# Design review: a minibinder against chloramphenicol phosphotransferase

A proline in an arginine-rich loop was the landmark of this site on chloramphenicol phosphotransferase, an enzyme that inactivates the antibiotic by phosphorylating it.

Target sequence: MSAEFISAAPVVPSAYSDAAAPYAAPAAPERETSARGLIIFLNGTSSSGKTSIAQELLRILDDPFFHMPVDAFHAMRTGRELAPGDLPAVLRRTWMGYHRAVAGMAAAGNNVVVDHVLSEPWRLRDCLSLFRPMDVVLVGVHCPREELERRERDRGDRPLGLAARQLDQVHRHGVYDIECDTGRFTPAQCAQHLKEFLADRPLPTAFQRLWDVGPRG

Starting binder, 65 residues in three helices: MRRLSKEELREKFERYVDYYKREYYPGGGDEFIAEVRRNFERQIDKIKNIRDLQMFIIREFFPSR

This is the structural model for those sequences.
Amino acid sequence: MSAEFISAAPVVPSAYSDAAAPYAAPAAPERETSARGLIIFLNGTSSSGKTSIAQELLRILDDPFFHMPVDAFHAMRTGRELAPGDLPAVLRRTWMGYHRAVAGMAAAGNNVVVDHVLSEPWRLRDCLSLFRPMDVVLVGVHCPREELERRERDRGDRPLGLAARQLDQVHRHGVYDIECDTGRFTPAQCAQHLKEFLADRPLPTAFQRLWDVGPRG
Amino acid sequence: MRRLSKEELREKFERYVDYYKREYYPGGGDEFIAEVRRNFERQIDKIKNIRDLQMFIIREFFPSR
């Protein structure tokens, strides 16, 4: 069940009217109504190593986390052929739904690792409107262009040059809580650095800075 | 999800390309479209089904997405 209060939805009291008089809606747990899950937000191009870092984080973090890759949401879509004119809108709504699902998981107290590509400015703006700034650790996942191109050729399931085209946009917002470089460090090393960072997070968070300072200049 | 033959993939690919060329590159874009076709042929063995094809097409025409 969704938390009694979700930032994008009205507060939903658990109480119901006369349905089965012995049944009372569960009272919100005192600490759980104020305890929200952490969002470790991995942002980087296709092939930058986000999924590998996410997998390592799930293995080493002390609390349980959900890996929520954007690709899983695209994989939920119908196997039916979509008309070319409909396809871009369906994809946009897939991303919008993904952001809202992440917000709902965190509001319910679930810790999540977001595995996303912020290659269009509206995606970051949508996330800023949905996530509490204190809930988010925004992670820049970097990889040198040449290495991205090599990984892309090796995996073969993405258009050649996709990562390079994303690179011009993905990091343009320029503000992160922590950054890592998978051209220099293994996914396990990156995950370990993130775990250490979580023990003593500096304030203000990247999301607070992005929200409070306004658009970057 | 049903695996598509290369013949089916090419047929569907060309319908998408024709639509997006007409919609977003009227009267132009020939070099770009030729490159999209070359990339498709280079990678067709990794495109298994309609969802893979649709994602490939979108990434070619709207790379920021």

That proline, target P159, initially touched binder F56, R59 and E60. A second target stretch, H74 to L91, met binder helices 1 and 3, while the binder's tail lay near target W95 and R123.

All structures and outcomes here were computed, and none was confirmed by experiment. Each step was made on the baseline, meaning the best design up to that point, and judged against it.

## The tail and the loop around target P159

Step 1 combined E35S and S64V, and predicted recognition of the target improved over the starting design. Binder position 35 had no steady contact before or after, and valine at 64 gave up backbone hydrogen bonds to target S119 and R123. Elsewhere, binder N39, R42 and F62 gained contacts with target P159, R158 and L91, respectively. Neither change could be credited alone, and both entered the baseline.

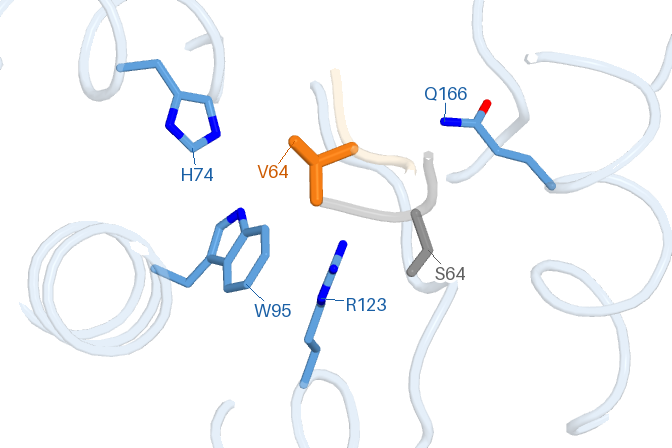
S64V near target H74, W95, R123 and Q166, with the old binder laid onto the new pose, the old side chain gray, the new one orange and target residues blue. Dashes in these pictures mark polar contacts in a single prediction; the discussion ignores those that don't recur across predictions.

Step 2 made K12R, R51Y, R59K and R65Y, and the predicted effect was weaker binding. Binder R12 kept the salt bridge to target E81, Y51 hydrogen-bonded to the backbone of target H74 and A75, and position 65 still had no steady partner. Binder K59 stayed against the P159 loop but lost its backbone bond to target R165, and helix 2 also lost contacts with that loop. A looser hold there may have been the cost, and the baseline stood.

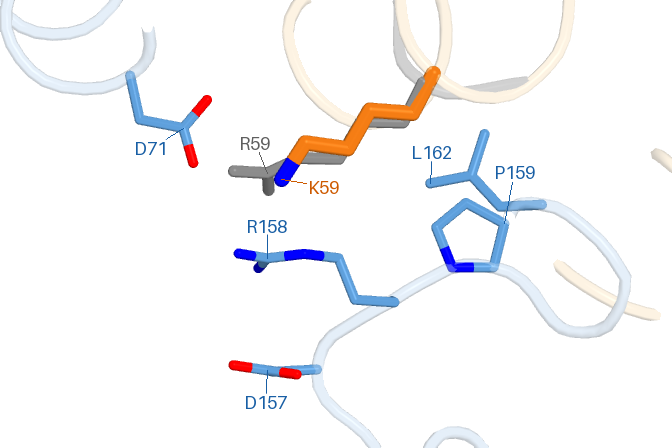
R59K beside target D71, D157, R158, P159 and L162.

Step 3, R59F with P63G, was modelled as affinity-reducing. Phenylalanine removed a positive charge from beside target R158 and kept the position's other contacts. Glycine lost a backbone bond to target S119 and only grazed L162 and Q166, while binder N39 and R42 lost bonds to the P159 loop. Those losses may have outweighed any relief of repulsion, and the pair was dropped.

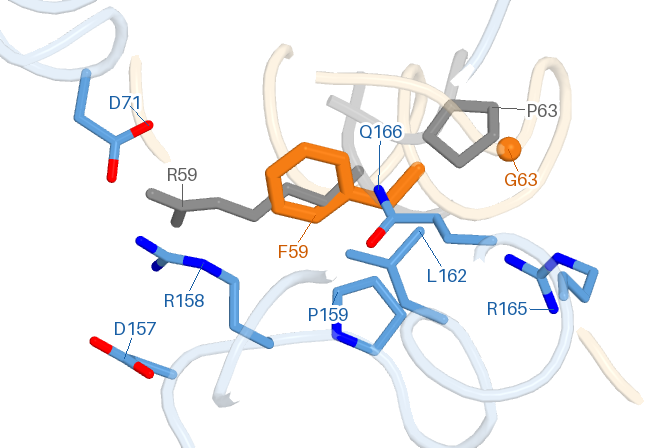
R59F and P63G among target R158, P159, L162, R165 and Q166.

## The helix faces along target E81 to L91

Step 4 brought together Y16F, F32L, N39L and R65K, and predicted recognition was far poorer than in the baseline. The variant could not be placed reliably, so its contacts were unknown. Binder Y16 and N39 had hydrogen-bonded to the backbone of target L82 and L160, whereas F32 and R65 had made little or no contact. Phenylalanine and leucine side chains cannot form those bonds, a plausible but unisolated cause. The set was discarded.

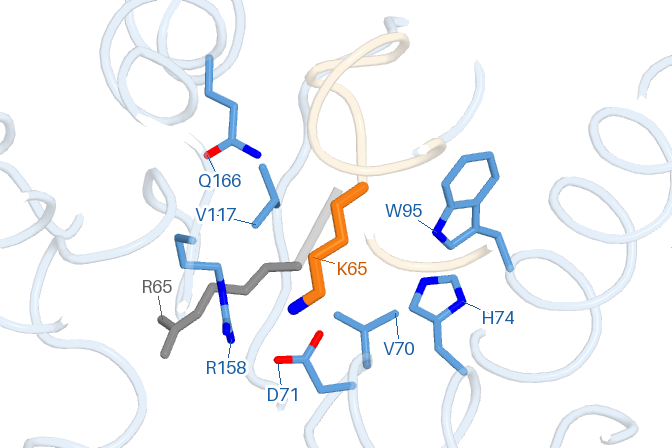
R65K, with the variant laid onto the earlier pose, near target D71, H74, W95 and R158.

In step 5, K12N and Y19M were made together, and the expected effect was much weaker binding. No dependable complex emerged. In the baseline, binder K12 formed a salt bridge with target E81, and Y19 rested on target P84 and G85. Losing the charge, the flat ring or both may have undermined helix 1's hold, and neither change was kept.

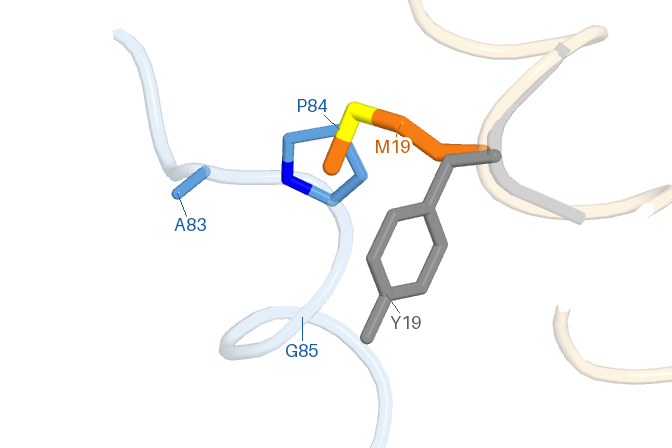
Y19M, with the variant laid onto the earlier pose, beside target A83, P84 and G85.

Step 6, Q54K with I58M, was predicted to reduce affinity sharply. The binder's placement was again uncertain. Binder Q54 had bonded to the backbone of target L82, and I58 had sat against target L87 and L91. A charge and a more flexible side chain may have suited this leucine-rich patch poorly, and the baseline was retained.

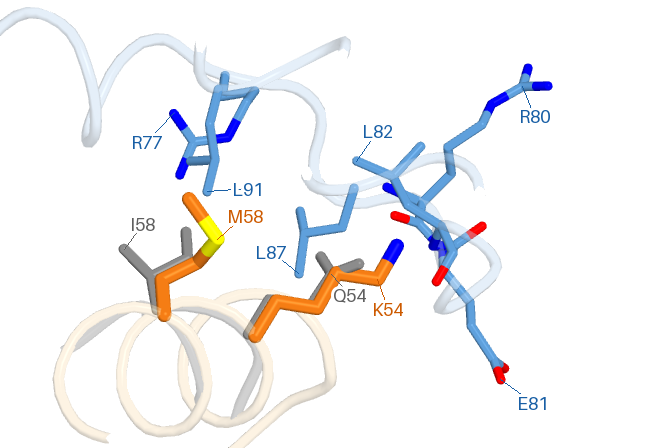
I58M and Q54K, with the variant laid onto the earlier pose, near target R80, L82, L87 and L91.

Step 7 introduced Y20L, R42Y, R51I and F62L, and computed recognition fell far below the baseline. There was no trustworthy arrangement from which to read new contacts. Binder Y20, R42 and R51 had bonded to the target backbone at P84, R158 and A75, and binder F62 had covered target P88 and L91. Disturbing so much of the interface at once probably explained the result, and none of the changes went forward.

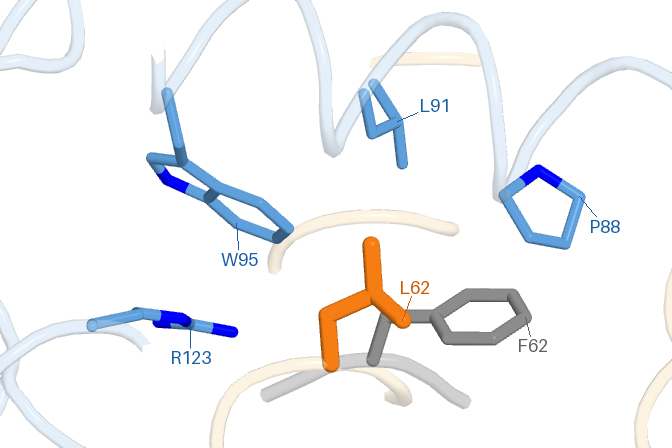
F62L near target P88, L91, W95 and R123.

## Helix 3 beside target R158 and R165

In step 8, the predicted effect of R59Y was neither stronger nor weaker binding. Tyrosine preserved the contacts with target R158, P159, L162 and R165 and replaced the like-charge pairing with a hydrogen bond to R158. Binder R42, however, lost its bond to that residue's backbone. Gain and loss may have cancelled, and R59 stayed.

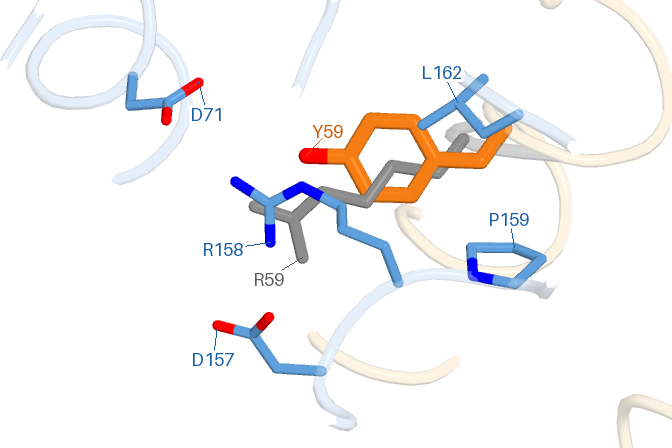
R59Y beside target D71, D157, R158, P159 and L162.

Step 9, E60M, was modelled as affinity-enhancing. Methionine gave up a salt bridge with target R165 but kept the backbone bond to it and the contact with P159, and binder Q54 regained contact with target L87. A nonpolar side chain presumably suited the proline ring better than a carboxylate, which is costly to shield from water. M60 joined the baseline.

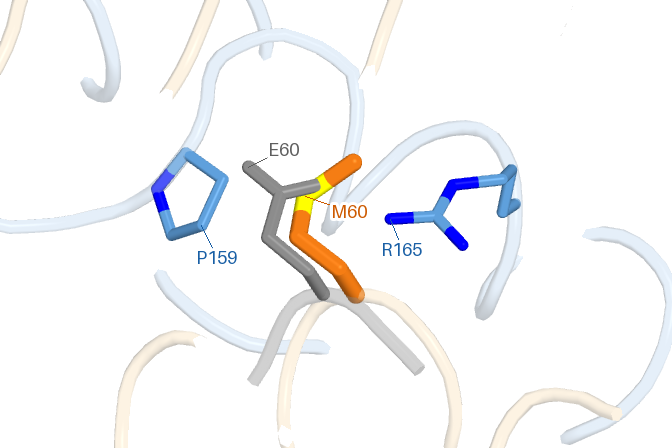
E60M beside target P159 and R165.

## Helix 1 and the tail

In step 10, the Y16A variant had poorer predicted recognition than the baseline. The tyrosine had bonded to the backbone of target L82 and leaned on P84, which alanine scarcely reached. Binder R51 and Q54 also lost bonds to the target backbone, suggesting that Y16 helped seat helix 3 as well. The tyrosine was retained.

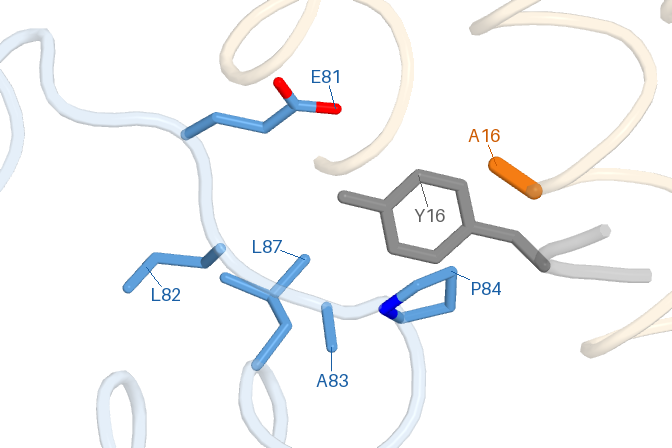
Y16A near target E81, L82, A83, P84 and L87.

Step 11 restored the original serine with V64S, and the expected effect was stronger binding. Valine had only brushed target R165 and Q166, whereas serine lay against target V70 in a shifted pose. Binder F32 and S35 now met target P159, and S35 bonded to the backbone of target L160 as binder N39 let go of it. The small polar residue may have let the tail settle differently, and it was carried forward. This also cast doubt on valine's part in step 1.

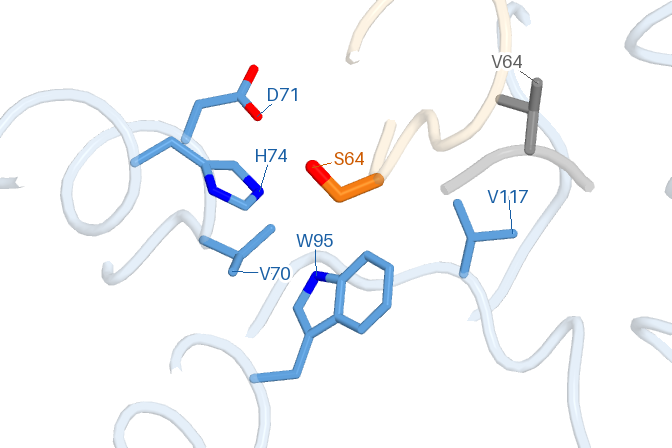
V64S, with the old binder laid onto the new pose, among target V70, D71, H74, W95 and V117.

Step 12, E11K with P63G, was predicted to be about affinity-neutral. Binder position 11 had no steady partner with either charge. Glycine exchanged proline's contact with target L162 for a backbone bond to Q166. Binder R15 gained a salt bridge to target E81, but binder S35 and V36 lost touch with target P159. The trades appeared to balance, and the baseline stood.

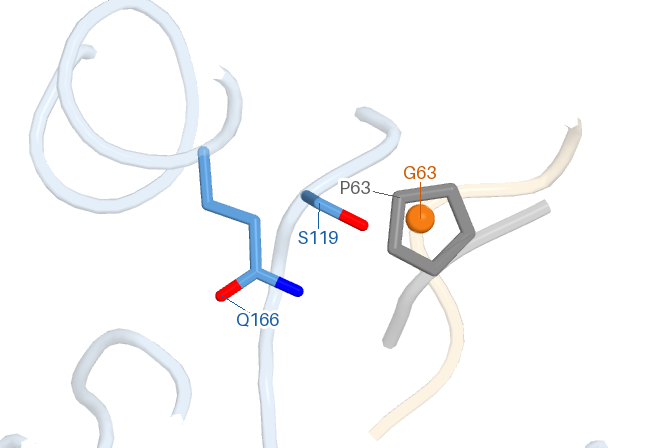
P63G, with the old binder laid onto the new pose, near target S119 and Q166.

## The target's G79 loop and the face of helix 2

Step 13 combined F13L, R51Q, Q54L and P63G, and modelled recognition improved over the baseline. Binder Q51 bonded to the backbone of target R77 and G79 and touched T78, where arginine had bonded to A75 and R77. Binder L54 gave up bonds to the backbone of target R80 and L82 and rested on G79. Binder G63 again bonded to target Q166, while position 13 remained out of contact.

Elsewhere, binder Y16 gained contact with target L82, and binder F32 with target G161 and L162. A closer fit on both sides of the site may have been responsible, though no single change was isolated. All four entered the baseline.

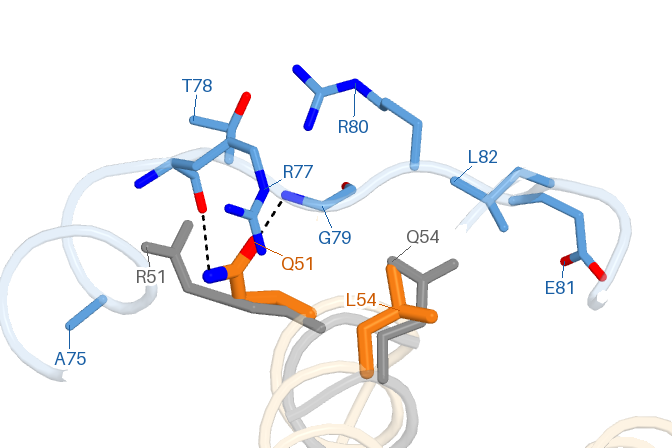
R51Q and Q54L along target A75 and R77 to L82.

In step 14, the predicted effect of S35V was weaker binding. Serine had nestled against target P159 and L160 and bonded to the L160 backbone, while valine made no steady contact. The pose shifted, with binder N39 taking over those contacts and F32 leaving target P159. The missing hydroxyl, the branched bulk or both probably displaced the helix, so S35 stayed.

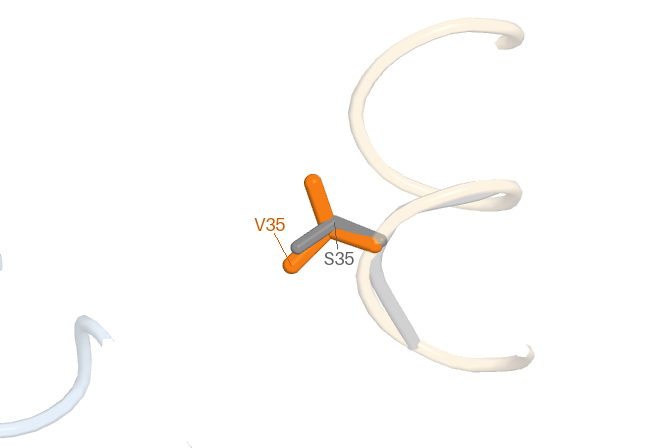
S35V, with the old binder laid onto the new pose and no target residue close enough to be drawn.

Step 15, comprising F32V, S35N, L54Y and R65K, was computed to be affinity-reducing. In a shifted pose, binder positions 32 and 35 lost their hold on target P159 to L162. Binder R65 had formed a salt bridge with target D71 and backbone bonds to S46, R155 and R158, but lysine only skimmed target E120 and Q169. New contacts from binder Y54 to target L82 and L87 apparently did not compensate, and the set was dropped.

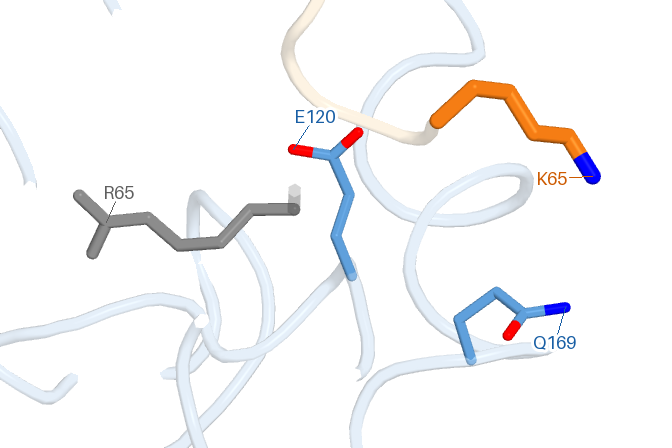
R65K, with the old binder laid onto the new pose, near target E120 and Q169.

In step 16, the Q51N variant had predicted recognition about equal to the baseline's. The shorter amide lost the contacts with target R77 and T78 but kept the bond to the G79 backbone and lay against that residue, which seemed sufficient. Q51 was retained.

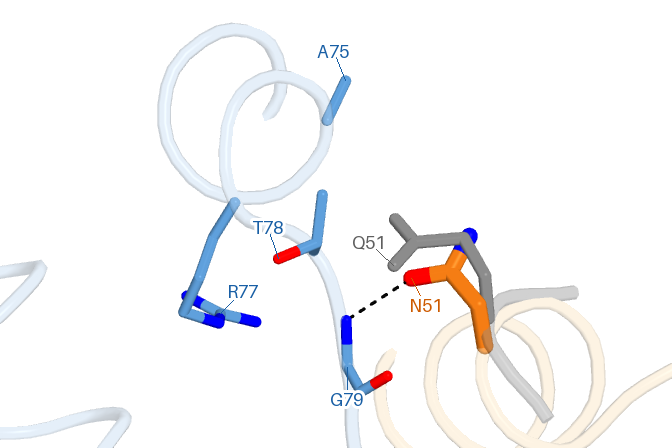
Q51N beside target A75, R77, T78 and G79.

## The whole interface

The best design came from step 13 and differed from the start by F13L, E35S, R51Q, Q54L, E60M and P63G. Its predicted binding was far better than the starting binder's, and its interface was modelled with confidence.

Final binder: MRRLSKEELREKLERYVDYYKREYYPGGGDEFIASVRRNFERQIDKIKNIQDLLMFIIRMFFGSR

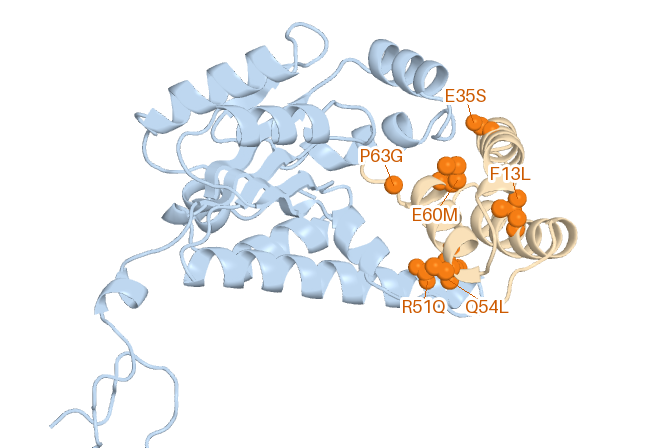
The whole final complex, with the target pale blue, the binder pale orange and side chains that differ from the start shown as orange spheres.

Along target E81 to G85, the predictions favored binder tyrosines, whose rings can cover target P84 while their hydroxyls reach exposed backbone. Binder Y16 had direct support from a single change. Y19, Y20, the positive K12 facing target E81, and the nonpolar I58 and F62 on target L91 were supported by their contacts and by grouped changes only.

Around target P159, the predictions favored a small hydrogen-bonding serine at binder position 35 and methionine over glutamate at 60, with aromatic F32 alongside. In the binder's tail they preferred serine to valine at 64, and in the final complex both S64 and R65 engaged target D71. There was latitude at binder position 51, where either amide served, and at 59, where tyrosine matched arginine.

The predictions argued against valine at binder positions 35 and 64, against trimming Y16, and against replacing several contacting side chains together on the face that met target E81 to L91.